Engineer: What is the target, and where does the binder sit?

Analyst: It is a peptidyl-prolyl cis-trans isomerase from the Patescibacteria group, possibly just one domain. The binder, a nanobody, covers a site made of aromatic side chains, a short helix and several loops.

Engineer: Here is the target: MPTVTDLQITDEIIGTGAAAVAGDKVTVQYVGSLTDGTVFDASASHSADGFTFNLGKGEVIQGWDQGVAGMKEGGKRRLVIPASLAYGDRAVGNVIPANSTLIFEVELVKVQK

And the starting nanobody, numbered sequentially rather than by an antibody scheme: QVQLVESGGGLVQPGGSLRLSCVDSRSISGYKLMNWYRQAPGKERELVAALFAVGITSYADSVKGRFTISRDNAKNTVYLQMRDLKPEDTAVYYCNLEDLLRDRPSPWGQGTQVTVSS

Folding the sequences together gives this model.
């Protein structure tokens, strides 16, 4: 398989609401998977309200700070995140190998300025 | 500030069972990965069991079929049920909780000693 070296962003749905920029507090729904389709994380397994963080503040992996910026409320993106913007050379729980590319489906539910 | 407390270790005969507990005074429901590690004297710390919040589990080959990781969110507790214990399972056992998405440190507690001897 080709090695992913850069963040790849695909807008699946362009939102009609407020645009998310660095400094905003955002709430997302997401599903995270490996390139083989293994789902290792999903917002639904934690809370029906989604996952909230401060965008652009290093609170999350770099691929998210970069990939969620510019989404509009109601939008949905597919992010293909190289290991360098995620967990790097660290294997996680014997399920996520070192140097893994991560795939996230992200829906922007709410932007708070 | 880390508030993890491991417990449930002790001295047990070969073939015996123990259930280890790991309690976080804050909450475990936000963690996406819960791990148990162990470290025997003179050896490196090794991953023994992992539980992803989505339900995926993983075990070291040396403990498959004998150990089971689980959690109880209402009690903020992660468990390691150990059965058919062997002398080579003797180690200090540590839990470790990871938030995968949030960039937060995952520090180590003092652990709980498990000793398997006749």
């Amino acid at each position: 398989m080709p090695t992913v070296t850069d963040l790849q962003i695909t807008d699946e749905i362009i939102g009609t609401g407020a645009a998310a920029v660095a400094g905003d507090k955002v709430t997302v729904q997401y599903v995270g998977s490996l390139t083989d389709g293994t789902v290792f994380d999903a917002s639904a397994s934690h809370s029906a309200d989604g996952f909230t963080f401060n965008l652009g503040k290093g609170e999350v992996i770099q691929g998210w700070d970069q990939g969620v910026a510019g989404m509009k409320e109601g939008g949905k993106r597919r992010l293909v995140i190289p290991a360098s913007l995620a967990y790097g050379d660290r294997a996680v729980g014997n399920v996520i190998p070192a140097n893994s590319t991560l795939i996230f489906e992200v829906e922007l539910v709410k932007v708070q300025k | 500030q880390v508030q993890l407390v491991e417990s449930g270790g002790g001295l047990v005969q070969p073939g015996g069972s123990l259930r280890l507990s790991c309690v976080d005074s804050r909450s475990i429901s936000g963690y996406k990965l819960m791990n148990w590690y162990r470290q025997a004297p003179g050896k490196e710390r090794e991953l023994v069991a992992a539980l992803f919040a989505v339900g995926i589990t993983s075990y070291a080959d040396s403990v498959k079929g004998r150990f089971t990781i689980s959690r109880d969110n209402a009690k903020n507790t992660v468990y390691l049920q150990m059965r058919d214990l062997k002398p080579e399972d003797t180690a200090v056992y540590y839990c470790n909780l990871e938030d995968l998405l949030r960039d937060r440190p995952s520090p180590w507690g003092q652990g709980t000693q498990v000793t398997v001897s006749s």

Analyst: Every structure and binding outcome here is computed, not measured. Each trial is compared with the template, the best design so far.

Engineer: Would swapping the template for the p.Asp103Lys variant improve our hit?

Analyst: Yes, a predicted improvement, and it becomes the template. This CDR3 position keeps its backbone hydrogen bond to target Glu59, and lysine adds contact with Glu59 and Val60. Binder Leu101 gains target Ile61, though binder Arg102 loses its salt bridge to Glu59. Replacing a short acid beside a glutamate probably eases repulsion and improves packing.

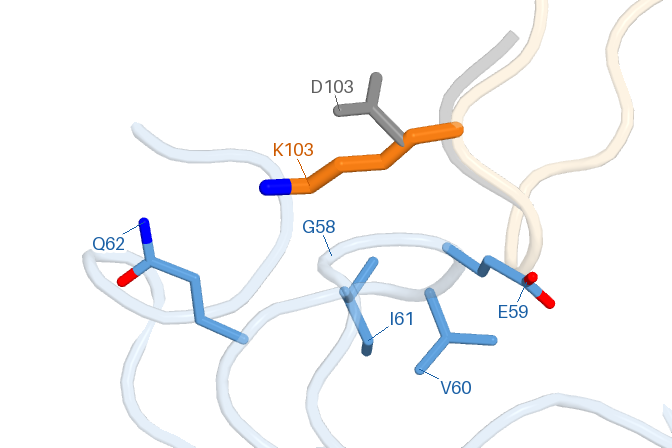
The p.Asp103Lys mutation near target Glu59, Val60 and Ile61, with the old side chain gray, the new one orange and target residues blue. In every panel, a dashed line is a polar contact in that particular model; a bond that most other predictions lack is treated as absent in the text.

Engineer: Can you tell me whether p.Phe52Trp, in CDR2, improves or worsens binding?

Analyst: It worsens predicted binding, so Phe52 stays. Tryptophan keeps phenylalanine's contacts with target Phe40, Val92, Gly93 and Val95, adding Ile96 and a hydrogen bond to the Gly93 backbone. However, binder Leu101 loses target Phe104. The larger ring may shift how the nanobody sits.

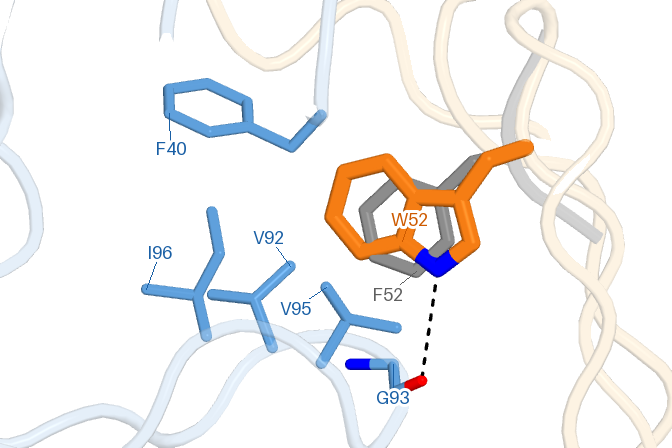
The p.Phe52Trp mutation with target Phe40, Val92, Gly93, Val95 and Ile96.

Engineer: Is the nanobody a worse binder after p.Ser29Gln?

Analyst: No, it is predicted to bind about the same, and the template stands. This CDR1 serine only grazes target His46, and glutamine finds no lasting partner, so little seems at stake.

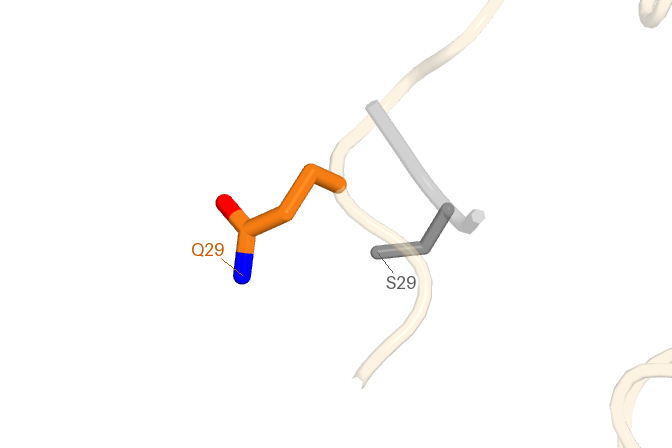
The p.Ser29Gln mutation, with no target residue close enough to draw.

Engineer: Would moving to p.Lys32Gly, also in CDR1, improve our hit?

Analyst: Yes, the prediction improves, and we carry it forward. Lysine lies against target Asp41 and His46, whereas glycine merely brushes His46. Binder Leu100 now reaches Asp41 and binder Val54 reaches target Val39, although some contact with target Val92 and Gly93 goes. Removing the long side chain may let neighboring loops settle closer.

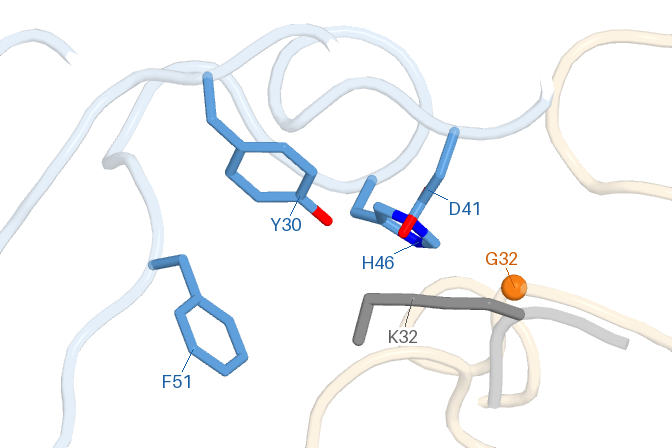
The p.Lys32Gly mutation with target Tyr30, Asp41, His46 and Phe51.

Engineer: Does p.Phe52Tyr improve or worsen binding?

Analyst: It worsens it in the model, so we keep phenylalanine. Tyrosine hydrogen-bonds to the backbone of target Val92, Asn94 and Val95, but gives up Phe40 and Gly93. Binder Leu47 and Ala50 also lose contacts with that loop. Accommodating the hydroxyl apparently costs more packing than the new bonds repay.

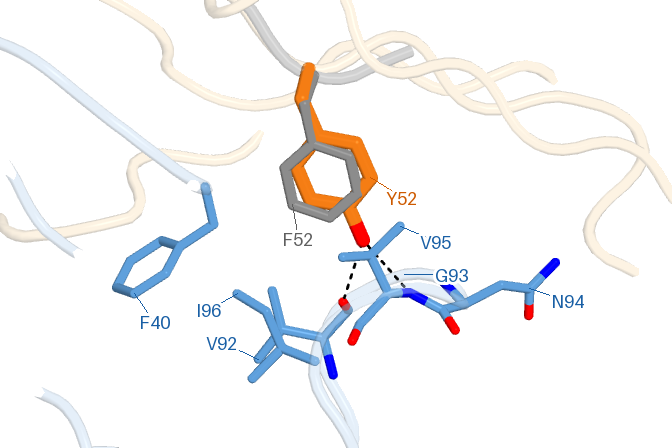
The p.Phe52Tyr mutation with target Phe40 and the Val92 to Ile96 loop.

Engineer: Is binding worse after p.Phe52Ile together with p.Glu98Asp?

Analyst: Yes, it is predicted to be far worse, and neither is kept. Isoleucine retains target Phe40 and Val95 but loses Gly93. In CDR3, the salt bridge from Glu98 to target Arg90 disappears, plausibly because aspartate is one carbon shorter. We cannot apportion the loss between them.

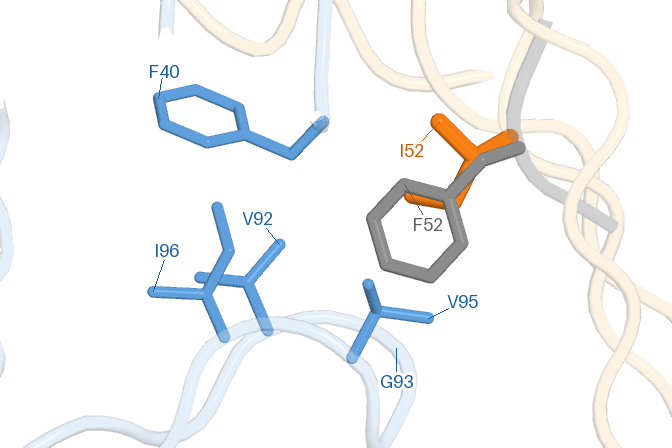
The p.Phe52Ile mutation with target Phe40, Gly93 and Val95.

Engineer: Would the p.Ser29Thr variant improve on the template?

Analyst: No, it is a lateral change in the prediction, so serine stays. Serine has no stable contact in this template, while threonine's backbone hydrogen-bonds to target His46. That bond needs no particular side chain and seems to add little.

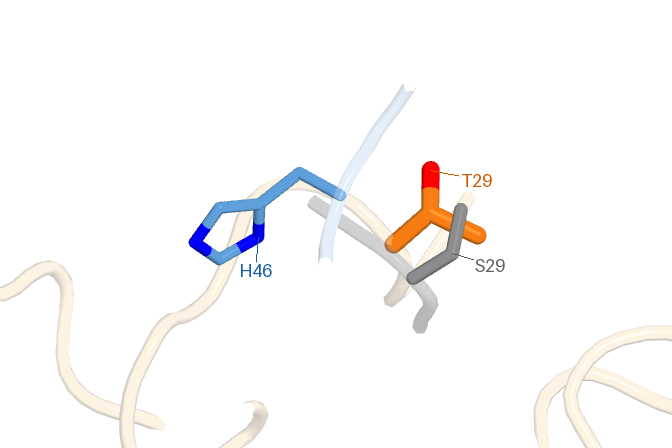
The p.Ser29Thr mutation beside target His46.

Engineer: Can you tell me whether p.Phe52Thr helps or hurts?

Analyst: It greatly worsens computed binding and is dropped. Of phenylalanine's target partners, Phe40, Gly93 and Val95, threonine holds only Val95. A small polar side chain probably cannot span this largely nonpolar gap.

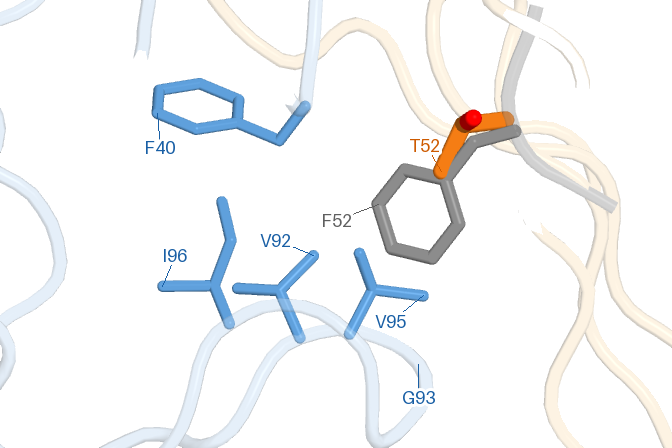
The p.Phe52Thr mutation with target Phe40, Gly93 and Val95.

Engineer: Is the nanobody a worse binder after p.Val54Tyr, in CDR2?

Analyst: Yes, far worse by prediction, so valine remains. Both side chains touch target Val39, Phe40 and Asp41, and tyrosine adds Ala42. The contacts don't explain the drop, though the ring may be too bulky here.

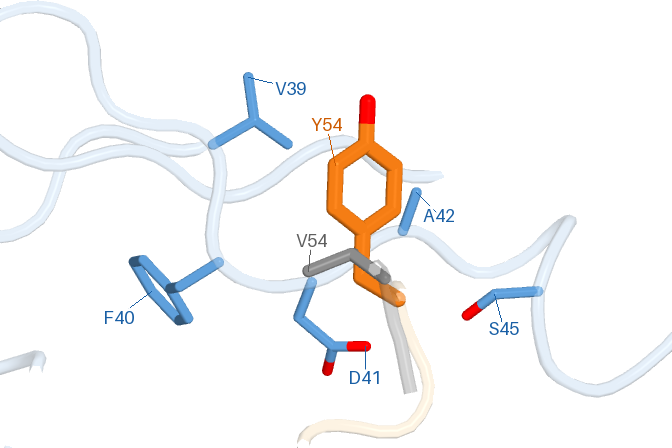
The p.Val54Tyr mutation along target Val39 to Ala42.

Engineer: Would swapping in p.Lys103Leu improve our hit?

Analyst: No, the modelled change is lateral, and lysine stays. Leucine makes the same backbone bond to target Glu59 and the same contacts with Glu59, Val60 and Ile61. That suggests the earlier gain comes from losing the acid or adding packing, rather than from positive charge.

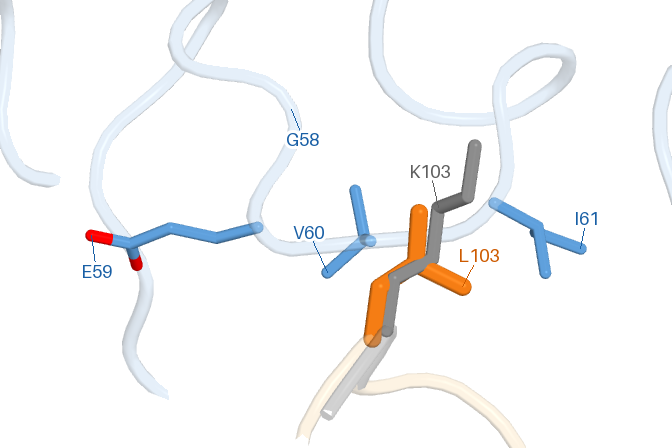
The p.Lys103Leu mutation with target Glu59, Val60 and Ile61.

Engineer: Does p.Leu101Ile, in CDR3, improve or worsen binding?

Analyst: It improves predicted binding and joins the template. Both isomers nestle among target Tyr30, Phe51, Trp64 and Phe104 and form a backbone hydrogen bond with Ile61. Isoleucine trades packing against Ile61 for Val60. Its branch nearer the backbone may suit this aromatic pocket better.

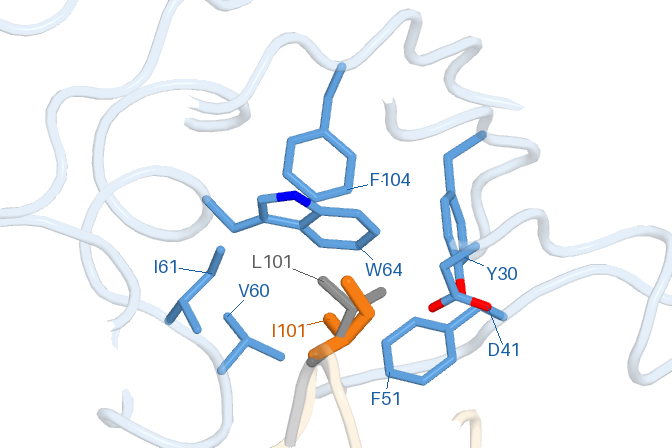
The p.Leu101Ile mutation among target Tyr30, Phe51, Val60, Ile61, Trp64 and Phe104.

Engineer: On this template, is binding worse after p.Val54Tyr?

Analyst: Yes, again far worse in the prediction, and valine stays. Tyrosine once more adds target Ala42 to Val39, Phe40 and Asp41, while binder Ser29 loses a backbone bond to target His46. The repeat suggests a poor local fit.

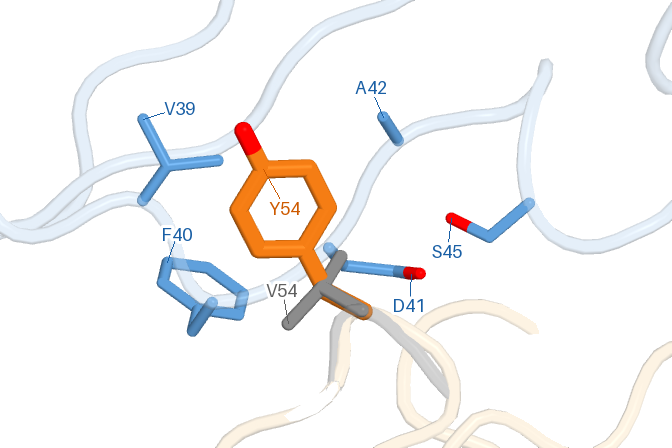
The p.Val54Tyr mutation with target Val39, Phe40, Asp41, Ala42 and Ser45.

Engineer: Would a variant with p.Gly30Glu and p.Ala53Val improve our hit?

Analyst: Yes, a computed improvement, and both enter the template. In CDR1, glutamate only skims target His46, as glycine does. In CDR2, valine rests against target Ser45 and His46, which alanine hardly reaches, and binder Phe52 gains target Ile96. Fuller packing against the helix could explain it, but neither mutation is tested alone.

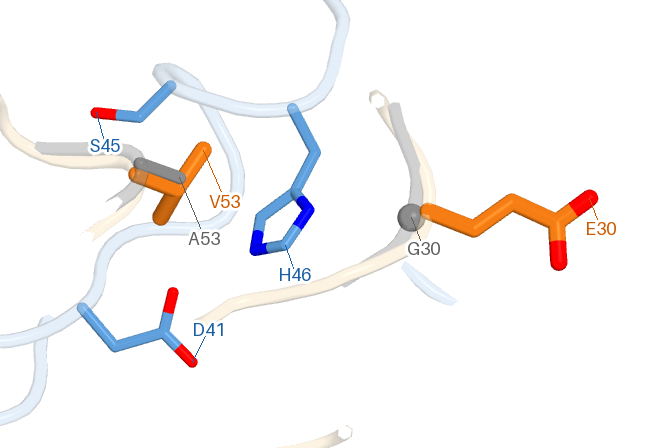
The p.Ala53Val and p.Gly30Glu mutations near target Asp41, Ser45 and His46.

Engineer: Can you tell me whether p.Phe52Val improves or worsens binding?

Analyst: It sharply worsens expected binding, so Phe52 remains. Valine keeps target Phe40 and Val95 but loses Val92, Gly93 and Ile96. Binder Leu47 and Ala50 also lose target Gly93, and binder Ile56 loses Val95. Being nonpolar seems insufficient without the ring's reach.

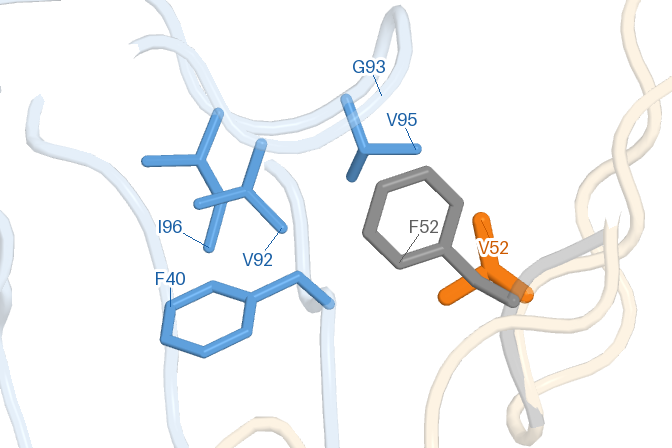
The p.Phe52Val mutation with target Phe40, Val92, Gly93, Val95 and Ile96.

Engineer: Is the nanobody worse after p.Leu100Asn plus p.Arg102Tyr, both in CDR3?

Analyst: Yes, predicted binding is far worse, and both are discarded. In the template, Leu100 touches target Asp41 and Tyr87, with a backbone hydrogen bond to Tyr87. Arg102 lies against target Phe51 and hydrogen-bonds to the Thr52 backbone. The variant cannot be placed reliably, so its contacts are unknown, and either mutation could be responsible.

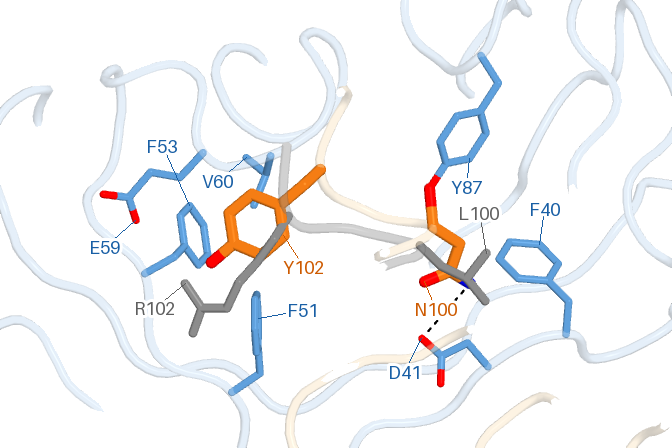
The p.Leu100Asn and p.Arg102Tyr mutations near target Asp41, Phe51, Glu59 and Tyr87.

Engineer: Would swapping in p.Ile56Leu, in CDR2, improve our hit?

Analyst: No, it is predicted to be a lateral move, so isoleucine stays. Isoleucine sits against target Val95, while leucine lightly brushes Thr38, Val39, Phe40 and Val95. This position seems to tolerate either shape.

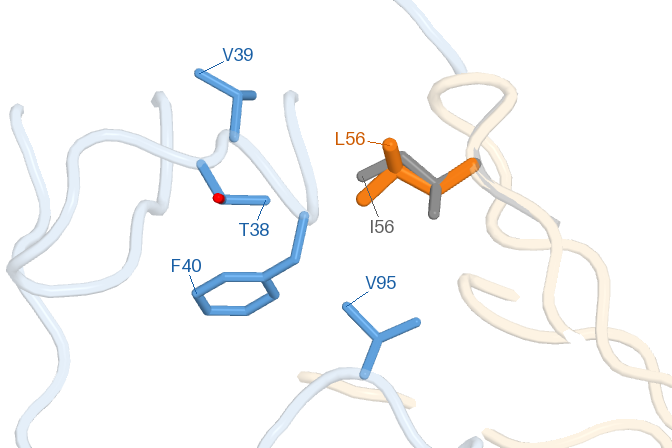
The p.Ile56Leu mutation with target Thr38, Val39, Phe40 and Val95.

Engineer: Which design comes out best?

Analyst: The one carrying p.Gly30Glu, p.Lys32Gly, p.Ala53Val, p.Leu101Ile and p.Asp103Lys. It is predicted to bind far better than the start, with a confidently modelled interface. Its sequence is: QVQLVESGGGLVQPGGSLRLSCVDSRSISEYGLMNWYRQAPGKERELVAALFVVGITSYADSVKGRFTISRDNAKNTVYLQMRDLKPEDTAVYYCNLEDLIRKRPSPWGQGTQVTVSS

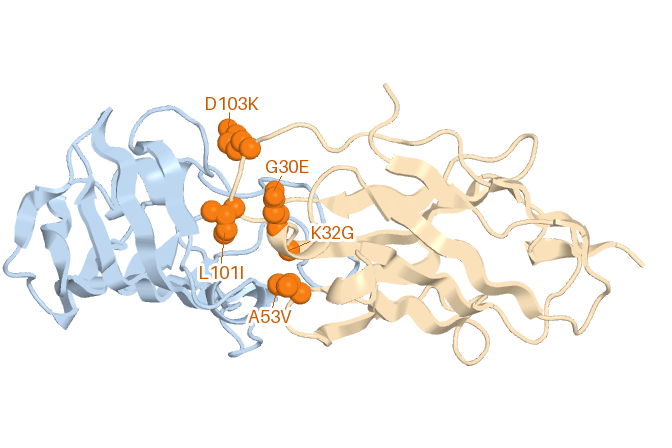
The whole final complex, with the target pale blue, the binder pale orange and side chains that differ from the start as orange spheres.

Engineer: So what does this target want from a binder?

Analyst: The predictions favor two nonpolar anchors. Binder Ile101 fills the pocket of target Tyr30, Phe51, Trp64 and Phe104, and binder Phe52 bridges target Phe40 and the Val92 to Ile96 loop. Around them, they favor a long, nonacidic side chain at binder position 103, glycine at 32 and a compact valine at 54. Val53 with Glu30 is favored as a pair, while positions 29 and 56 tolerate the changes tried.

The binder's Glu98 salt bridge to target Arg90 and its Leu100 and Arg102 contacts look worth preserving, though those residues are only changed in paired mutations. The predictions argue against aspartate at binder position 103, lysine at 32, tyrosine at 54, and smaller, larger or more polar replacements for Phe52, even those that add hydrogen bonds.